The target was a DUF4325 domain-containing protein from Bacteroidota.

Target sequence: MEIKYKINIAKDFSPYPAGRYRTEGKTSGEVFLYDHLMAKLTAAIYENVLLEVDLTGMNGYPSSFISGSFGKFSYELGKLIGKKEASNLLLKHISFVCSDSNAKIKAFQDEINNPITKK

Starting nanobody (VHH), numbered sequentially along the chain: DVQLVESGGGLVQAGGSLRLSCAASGFTFSSSNMYWGRQAPGKGREWVSFIKNNSSFIAYASSVKGRFTISRDNAKNTLYLQMNNLKPEDTALYYCAKLDLTPYGISASWGQGTQVTVSS

Computed backbone of the complex, before any changes:
């Protein structure tokens, strides 16, 4: 599957993202989701191509940021087509890369596979 | 306006088969991700099966896997659900849905549904 879309979170958004909700700041997961991730990930799904997400250069990757972005997408989609099926669809169209840490990739993949459930 | 009209429901004996159809209009069907859901009496909506716009990804709920088959005919703007080996627990209102993945959010549009009743 072709890589057509790319995001580097550190360069394109913030090397220090923090918080889950838009009200918590400009570098929160919800801001990243709607201002950067949603457009490219939805396009990748419809066009049957890959979105490359480069995690290189992030100095932190708090769970609140991941859950408010990739986790929220997976959770909301899972309410409509099933939790496991949502994660499978998303991970089919995302290629995580990171030249400076393997732990970053696992953290993002784990949140997609089992997003934090909201009340 | 998105319009989704389900048909093919009815009363069937356990072990029987039905084929549901969903006629779509008011949008570009061939570009849309589609799914079937159902709602049994006194329960919330439950997804049943999902198919991508190009059919390259198909998924089933565990309760129907191996018995139900989703398909689409983009030339006829029609979504199908073949239901085999039906069980009383499959009794529900079955609806087709258009899944919208946009930069602004994730949402769905549903038809009114077709009733499937499976007697023991």
């Amino acid at each position: 599957m072709e890589i057509k879309y790319k995001i580097n979170i550190a360069k394109d958004f913030s090397p220090y993202p923090a918080g889950r909700y838009r009200t918590e700041g400009k570098t929160s997961g919800e801001v990243f989701l709607y201002d950067h991730l949603m457009a490219k990930l939805t396009a990748a799904i419809y066009e049957n191509v890959l979105l490359e997400v480069d995690l290189t250069g992030m100095n932190g990757y708090p769970s609140s940021f991941i859950s408010g972005s990739f986790g929220k997408f997976s959770y909301e989609l899972g309410k409509l087509i099933g939790k496991k099926e949502a994660s499978n669809l998303l991970l089919k169209h995302i290629s995580f890369v990171c030249s400076d840490s393997n732990a970053k990739i696992k953290a993002f993949q784990d949140e997609i596979n089992n997003p934090i459930t909201k009340k | 306006d998105v319009q989704l009209v389900e048909s093919g429901g009815g009363l069937v004996q356990a072990g029987g088969s039905l084929r549901l159809s969903c006629a779509a209009s008011g949008f570009t069907f061939s570009s849309s991700n589609m799914y079937w859901g159902r709602q049994a009496p006194g329960k919330g909506r439950e997804w049943v099966s999902f198919i991508k716009n190009n059919s390259s990804f198909i998924a089933y709920a565990s309760s129907v896997k191996g018995r139900f088959t989703i398909s689409r005919d983009n030339a006829k703007n029609t979504l199908y659900l073949q239901m085999n080996n039906l069980k009383p627990e499959d009794t529900a209102l079955y609806y087709c849905a258009k899944l919208d993945l946009t930069p602004y959010g994730i949402s769905a549009s549903w038809g009114q549904g077709t009733q499937v009743t499976v007697s023991s």

All structures and binding outcomes here were predicted by computation, not measured.

## Design 1: positions 33 and 106

The first design put glutamine in place of Asn33 and glutamate in place of Ile106. Against the template, meaning the best design so far and here the starting nanobody, the predicted outcome was a large loss of binding.

In CDR3, Ile106 had rested against the target's Phe73, Glu76 and Leu77, whereas Asn33 in CDR1 only grazed the target's Ile45 and Tyr46. The variant could not be placed with confidence. A carboxylate would probably sit badly among hydrophobic side chains and beside another glutamate, but the two mutations were not separated.

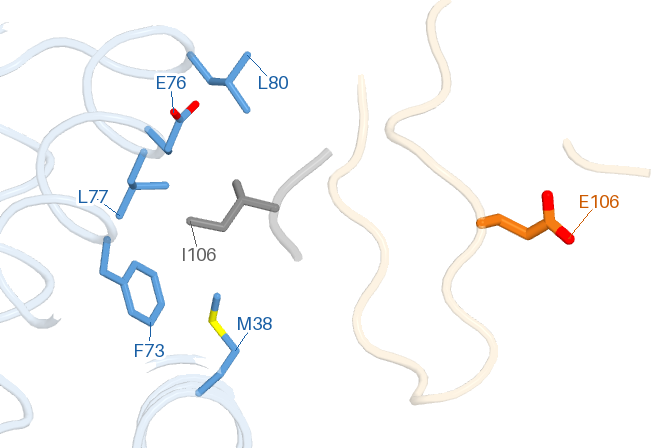
Glutamate (orange) in place of Ile106 (gray), overlaid on the template's pose, with target residues including Phe73, Glu76 and Leu77 in blue. These views use one predicted model apiece and draw its polar contacts as dashes; the text counts only contacts that most of the models share.

## Design 2: positions 52 and 104

When leucine in place of Lys52 and arginine in place of Tyr104 were introduced, predicted binding declined steeply.

Lys52 in CDR2 had hydrogen-bonded to the target's Asn48, His93 and Ile45 backbone while lying against Ile45 and Leu89. Tyr104 in CDR3 had only brushed the target's Tyr34 and Met38. No reliable complex emerged. A leucine side chain cannot make hydrogen bonds, which offers one explanation, although the arginine may also have contributed.

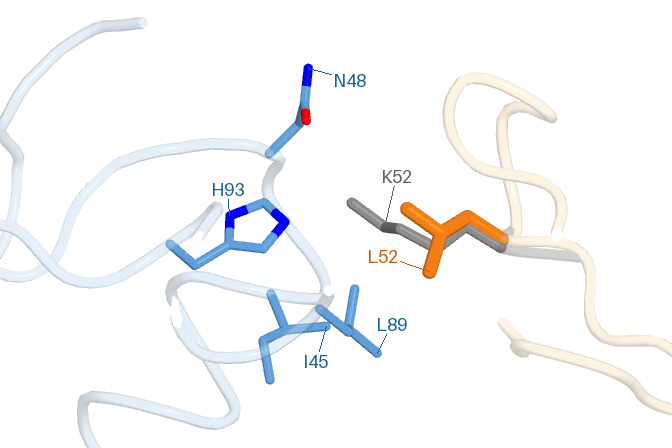
Leucine in place of Lys52, overlaid on the template's pose, with target Ile45, Asn48, Leu89 and His93.

## Design 3: position 101

The variant with valine in place of Leu101 showed far poorer predicted binding.

This CDR3 leucine had covered Thr42, Ile45 and Tyr46 on a target helix, with its backbone hydrogen-bonded to Tyr46. Valine gave no dependable pose. It is also hydrophobic, but shorter and branched closer to the backbone, so the position probably depended on leucine's reach and shape.

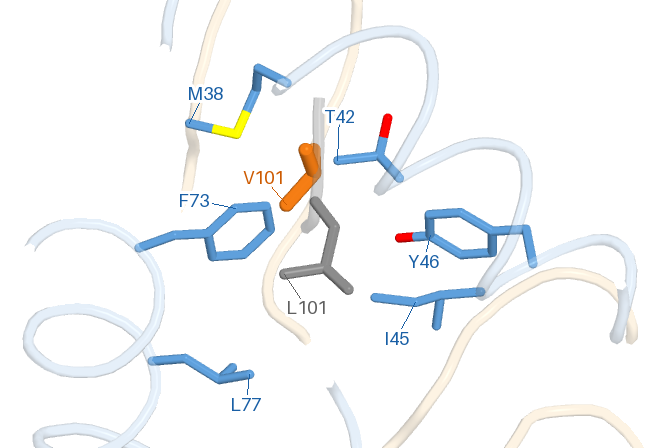
Valine in place of Leu101, overlaid on the template's pose, with target residues including Thr42, Ile45 and Tyr46.

## Design 4: position 105

Checked in silico, proline in place of Gly105 looked like a major downgrade.

Gly105 had made only glancing contact with the target's Met38, so lost packing hardly explains why the variant had no convincing placement. Glycine allows backbone angles that proline forbids, and CDR3 may have needed them to present the neighbouring side chains.

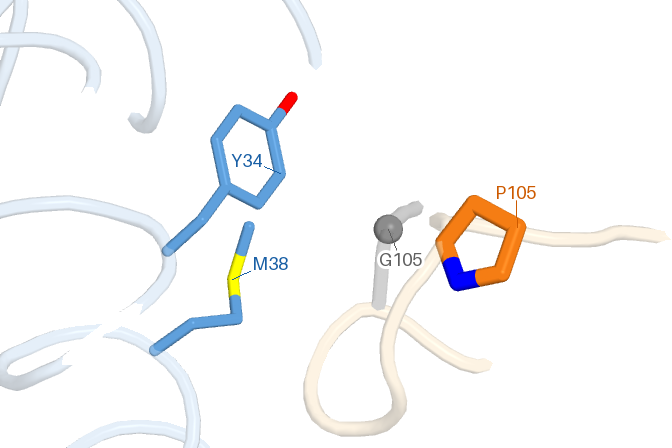
Proline in place of Gly105, overlaid on the template's pose, with target Tyr34 and Met38.

## Design 5: position 50

For methionine in place of Phe50, the computed outcome relative to the template was a large loss.

The CDR2 ring had sat against the target's Ile81 and Leu89, and without it the binding mode became uncertain. Methionine kept the hydrophobic character, but its flexible chain was presumably a poor substitute for a broad, rigid face against these aliphatic residues.

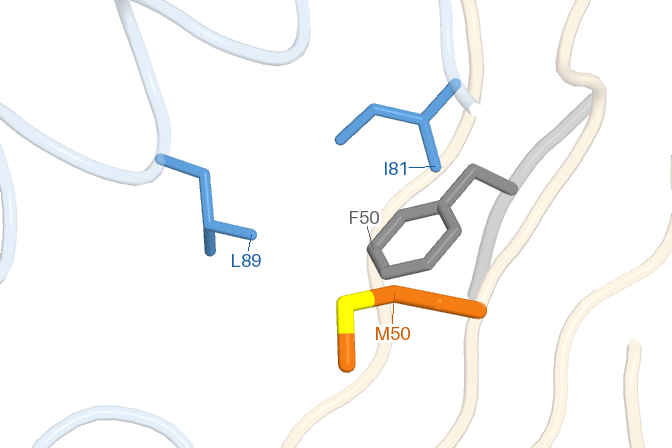
Methionine in place of Phe50, with target Ile81 and Leu89.

## Design 6: position 52

With histidine in place of Lys52, predicted binding held about steady, and the template kept its lysine.

Histidine preserved both the packing against the target's Ile45 and the hydrogen bond to its backbone. It leaned on the target's Asn48, but gave up the hydrogen bonds to Asn48 and His93 and the contact with Leu89. This suggests that a donor able to reach the Ile45 backbone mattered more than lysine's full network.

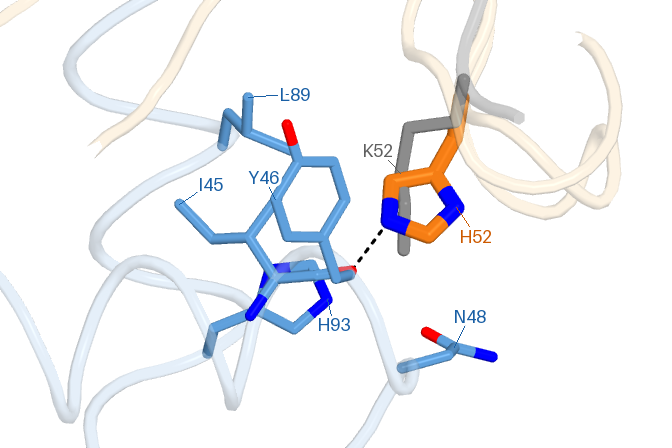
Histidine in place of Lys52, with target residues including Ile45, Asn48 and His93.

## Design 7: position 108

The design carrying tyrosine in place of Ala108 showed much poorer modelled binding.

Ala108, late in CDR3, had just reached the target's Leu80. The tyrosine variant yielded no trustworthy complex, perhaps because the ring crowded either the target or its own loop.

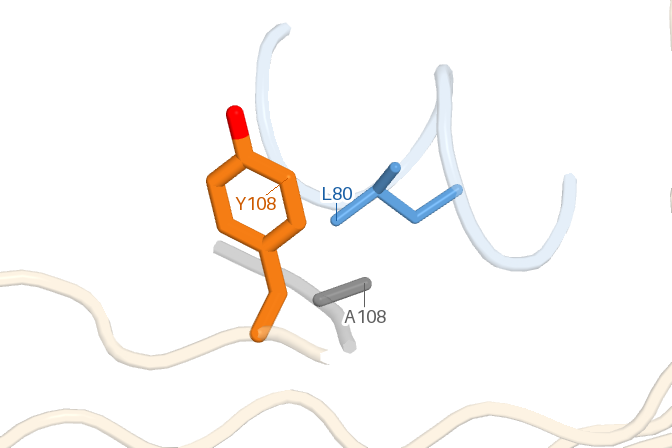
Tyrosine in place of Ala108, overlaid on the template's pose, with target Leu80.

## Design 8: position 31

In silico, phenylalanine in place of Ser31 looked like a severe downgrade.

Ser31 in CDR1 had lain at the fringe of the target's Tyr46. An aromatic neighbour can favour a tyrosine, but this variant could not be positioned reliably. The faint original contact did not explain so large a loss.

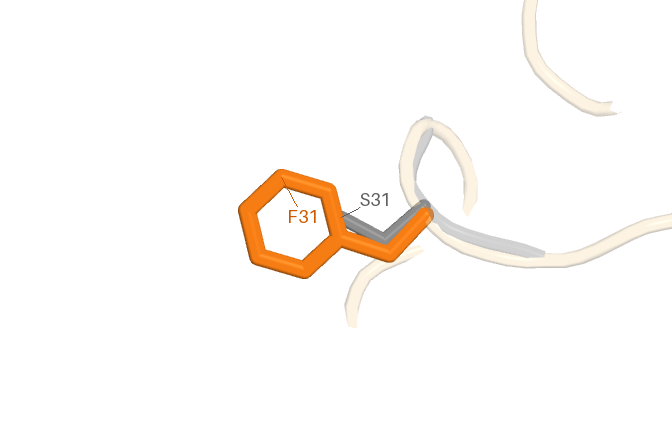
Phenylalanine in place of Ser31, overlaid on the template's pose, with no target residue near enough to draw.

## Design 9: positions 59 and 108

With lysine in place of Ala59 and serine in place of Ala108, the predicted outcome was a gain. This design became the template, carrying both mutations forward.

Lys59 in CDR2 lay against the target's Glu85, as alanine had, and Ser108 still only skimmed the target's Leu80. A positive charge near Glu85 could have helped, although no salt bridge was seen. The contacts did not reveal which mutation was responsible.

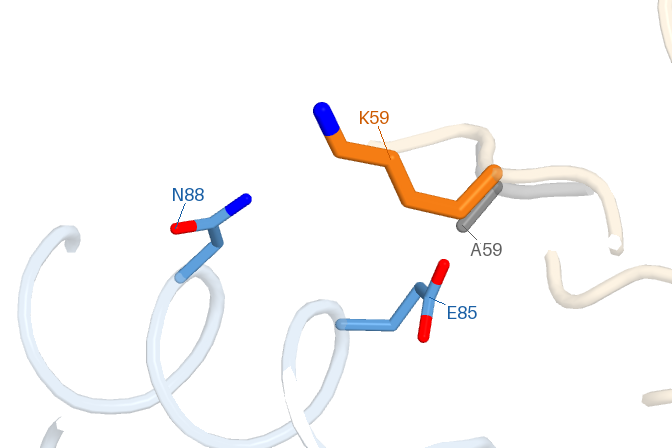
Lysine in place of Ala59, with target Glu85 and Asn88.

## Design 10: positions 56 and 100

When proline in place of Ser56 and glycine in place of Asp100 entered the new template, computed binding stayed about level. Neither was kept.

Pro56 in CDR2 lost serine's backbone hydrogen bond to the target's Lys92 and made no lasting contact. Gly100 in CDR3, like the aspartate, stayed marginal to the target's Tyr46. Elsewhere, binder Lys52 settled against target His93, binder Phe57 reached target Lys92, and binder Asn54 hydrogen-bonded to the backbone of target Tyr46. These additions may have offset the loss.

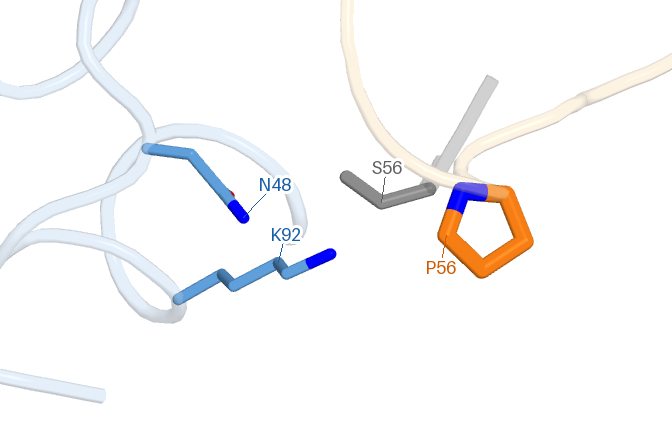
Proline in place of Ser56, with target Asn48 and Lys92.

## Design 11: position 106

The variant with lysine in place of Ile106 showed far weaker predicted binding.

In this template Ile106 had nestled against the target's Phe73 and Leu77, and lysine left no well-defined complex. Together with the earlier design containing glutamate here, this suggested that the hydrophobic patch disfavoured a charge of either sign, even with the target's Glu76 nearby.

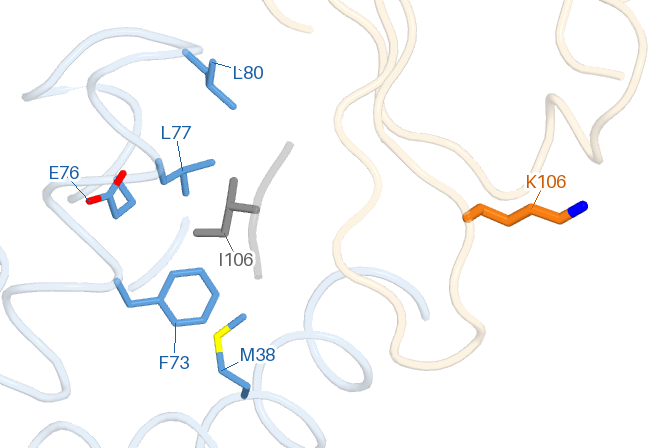
Lysine in place of Ile106, overlaid on the template's pose, with target residues including Phe73, Glu76 and Leu77.

## Design 12: position 103

Checked by computation, glycine in place of Pro103 looked like a large downgrade.

Pro103 in CDR3 had rested on the target's Ala39, and the variant's placement was unresolved. Glycine removes both the ring's nonpolar surface and its restraint on the backbone, and either could have mattered.

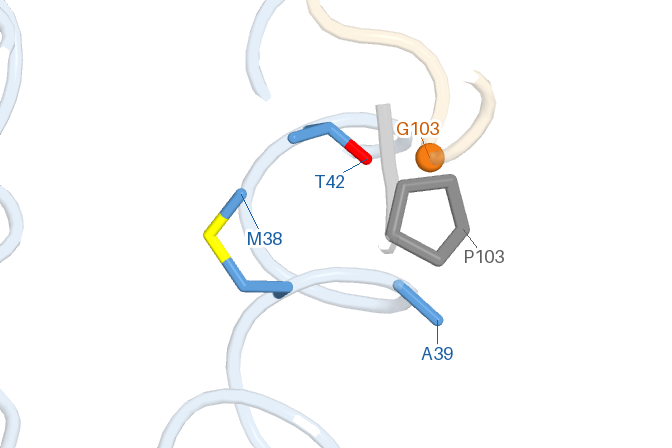
Glycine in place of Pro103, overlaid on the template's pose, with target Met38, Ala39 and Thr42.

## Design 13: positions 31 and 57

For tryptophan in place of Ser31 together with leucine in place of Phe57, the modelled outcome was a loss against the template.

Despite its size, Trp31 still only brushed the target's Tyr46. In CDR2, Leu57 kept phenylalanine's contact with the target's Leu89 but lost Asn88, while binder Leu99 gained contact with target Ile81. Reduced coverage at position 57 is a plausible cause, though the tryptophan cannot be excluded.

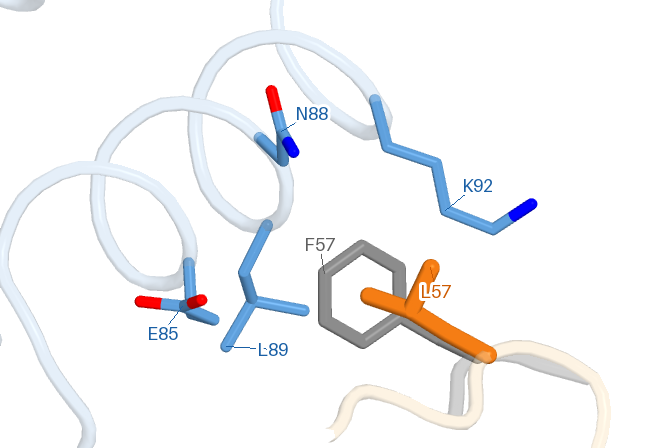
Leucine in place of Phe57, with target Glu85, Asn88, Leu89 and Lys92.

## Design 14: positions 33 and 108

When glycine in place of Asn33 and threonine in place of Ser108 were introduced, expected binding fell sharply.

Both original residues had touched the target only lightly, Asn33 at its Ile45 and Tyr46, and Ser108 at its Leu80. Those contacts did not explain the absence of a credible pose. Glycine may have loosened CDR1, or threonine's extra methyl may have fitted poorly in CDR3.

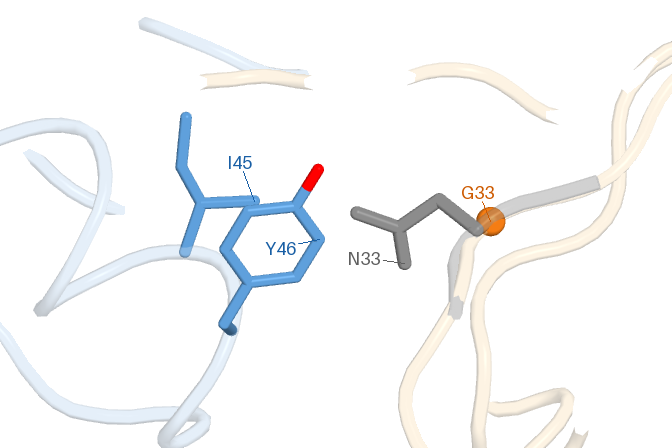
Glycine in place of Asn33, with target Ile45 and Tyr46.

## Design 15: position 33

The variant with histidine in place of Asn33 showed better predicted binding and became the template.

Where asparagine had only grazed the target, the imidazole sat against its Ile45. The contacts around the target's Tyr46 also shifted. Binder Ser31 now lay against it and hydrogen-bonded to it, while binder Leu99 and Leu101 lost their backbone hydrogen bonds to it, and Leu101 its packing there too. The closer fit of CDR1 apparently outweighed what CDR3 gave up.

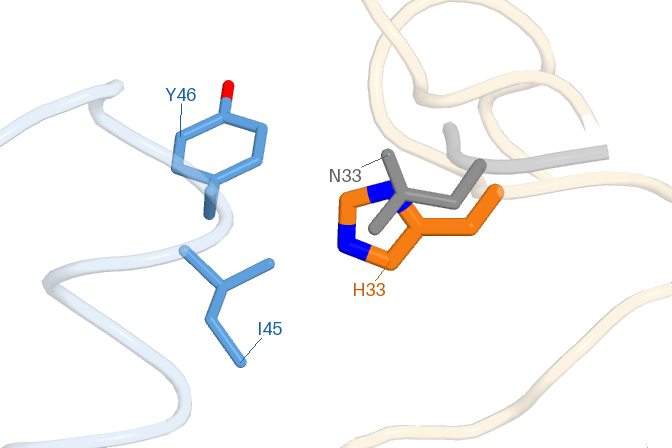
Histidine in place of Asn33, with target Ile45 and Tyr46.

## Design 16: positions 35 and 57

In silico, methionine in place of Tyr35 combined with leucine in place of Phe57 looked like a major downgrade.

Tyr35 in CDR1 had lain across the target's Leu80 and Ile81, and Phe57 across the target's Asn88, Leu89 and Lys92. With both rings gone, no reliable arrangement was found. Losing flat surfaces against these helices probably hurt, but the leucine again came with another mutation, leaving its share unknown.

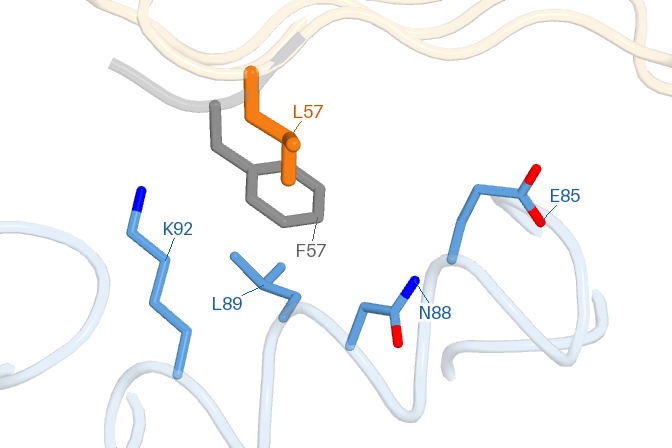
Leucine in place of Phe57, with target residues including Asn88, Leu89 and Lys92.

## Design 17: position 103

The predicted outcome for phenylalanine in place of Pro103 was a large loss relative to the template.

Phe103 still met the target's Ala39, but the contacts around the target's Tyr46 changed. The binder's His33 now touched that tyrosine, and Leu99 and Leu101 regained their backbone hydrogen bonds to it. Meanwhile, binder Ser31 lost its hold on Tyr46, and Asn53 in CDR2 lost its hydrogen bond to that residue's backbone. Since both smaller and larger replacements fared badly, proline's particular shape probably helped seat the loop.

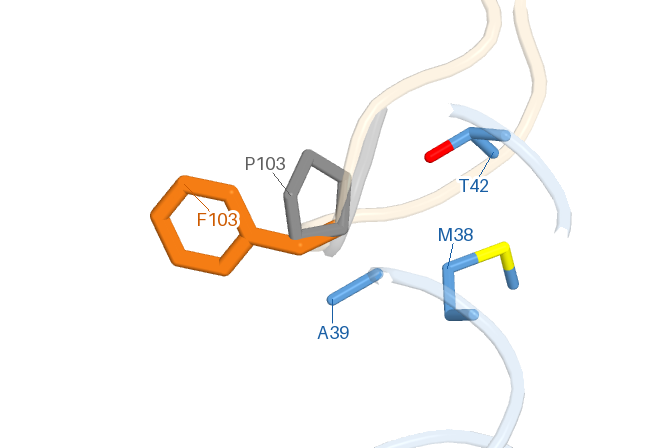
Phenylalanine in place of Pro103, with target Met38, Ala39 and Thr42.

## Design 18: positions 33 and 103

With phenylalanine in place of His33 and glycine in place of Pro103, computed binding declined greatly.

Phe33 extended histidine's contact with the target's Ile45 to include Tyr46. Gly103 traded proline's seat on the target's Ala39 for faint contacts with Tyr34, Met38, Ala39 and Thr42. The binder's Ser31 and Asn53 again lost their interactions with target Tyr46. Glycine alone had already been very costly in an earlier template, so this result said little about Phe33.

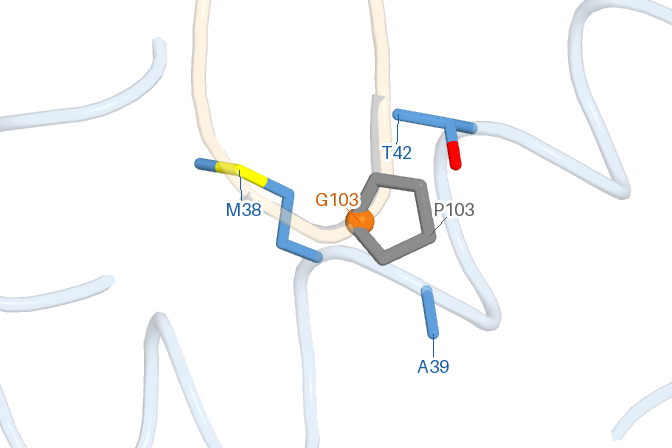
Glycine in place of Pro103, with target Met38, Ala39 and Thr42.

## Design 19: position 108

The variant with arginine in place of Ser108 showed poorer predicted binding.

Arginine lay against the target's Leu80, which serine had scarcely reached, so added contact did not ensure a better design. Confining a long, charged side chain beside a leucine may have cost more than it returned, consistent with the earlier tyrosine result in favouring a small residue here.

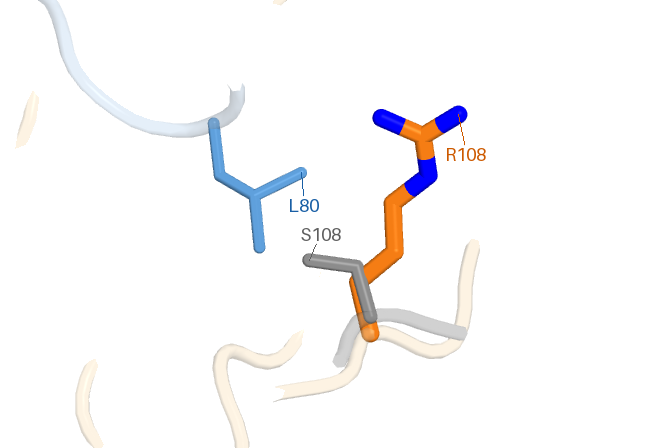
Arginine in place of Ser108, with target Leu80.

## The best design and what the target favours

Design 15 ranked highest, with a confidently modelled interface and far better predicted binding than the start. It carried histidine in place of Asn33, lysine in place of Ala59 and serine in place of Ala108.

Final sequence: DVQLVESGGGLVQAGGSLRLSCAASGFTFSSSHMYWGRQAPGKGREWVSFIKNNSSFIKYASSVKGRFTISRDNAKNTLYLQMNNLKPEDTALYYCAKLDLTPYGISSSWGQGTQVTVSS

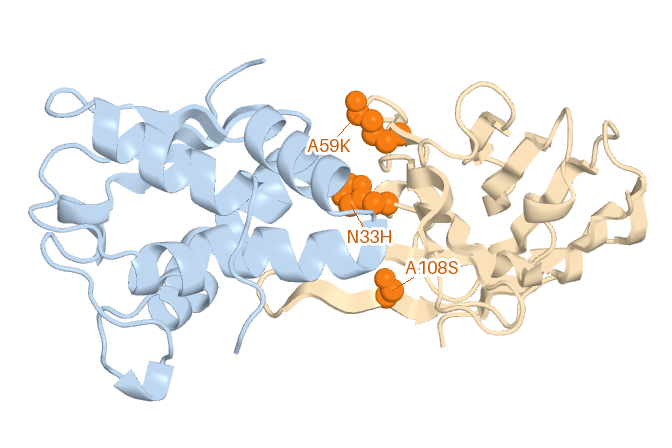
The whole final complex, with the target pale blue, the binder pale orange and the side chains that differ from the start as orange spheres.

The predictions favoured a closely fitted hydrophobic surface against the target's helices. In CDR3, this meant aliphatic side chains: Leu101 on target Thr42 and Ile45, Ile106 on target Phe73 and Leu77, and the unvaried Leu99 on target Leu77 and Leu80. Pro103 and Gly105 probably shaped that loop. Aromatic binder residues covered the target from Leu80 to Lys92. The evidence for a ring was clearest at Phe50, since Tyr35 and Phe57 were changed only in combinations and framework Trp47 was never varied.

Around the target's Ile45 and Tyr46, the predictions favoured polar binder residues: serine at 31, histidine at 33, and a hydrogen-bond donor such as lysine or histidine at 52, with Asn53 also bonding to the target backbone. Lysine at binder position 59, beside target Glu85, and serine at binder position 108 were favoured as a pair.

The changes to avoid in the binder, by these predictions, were a charge at 106, a shorter side chain at 101, a flexible chain at 50, replacing Pro103, stiffening Gly105, and placing large side chains at 31 or 108.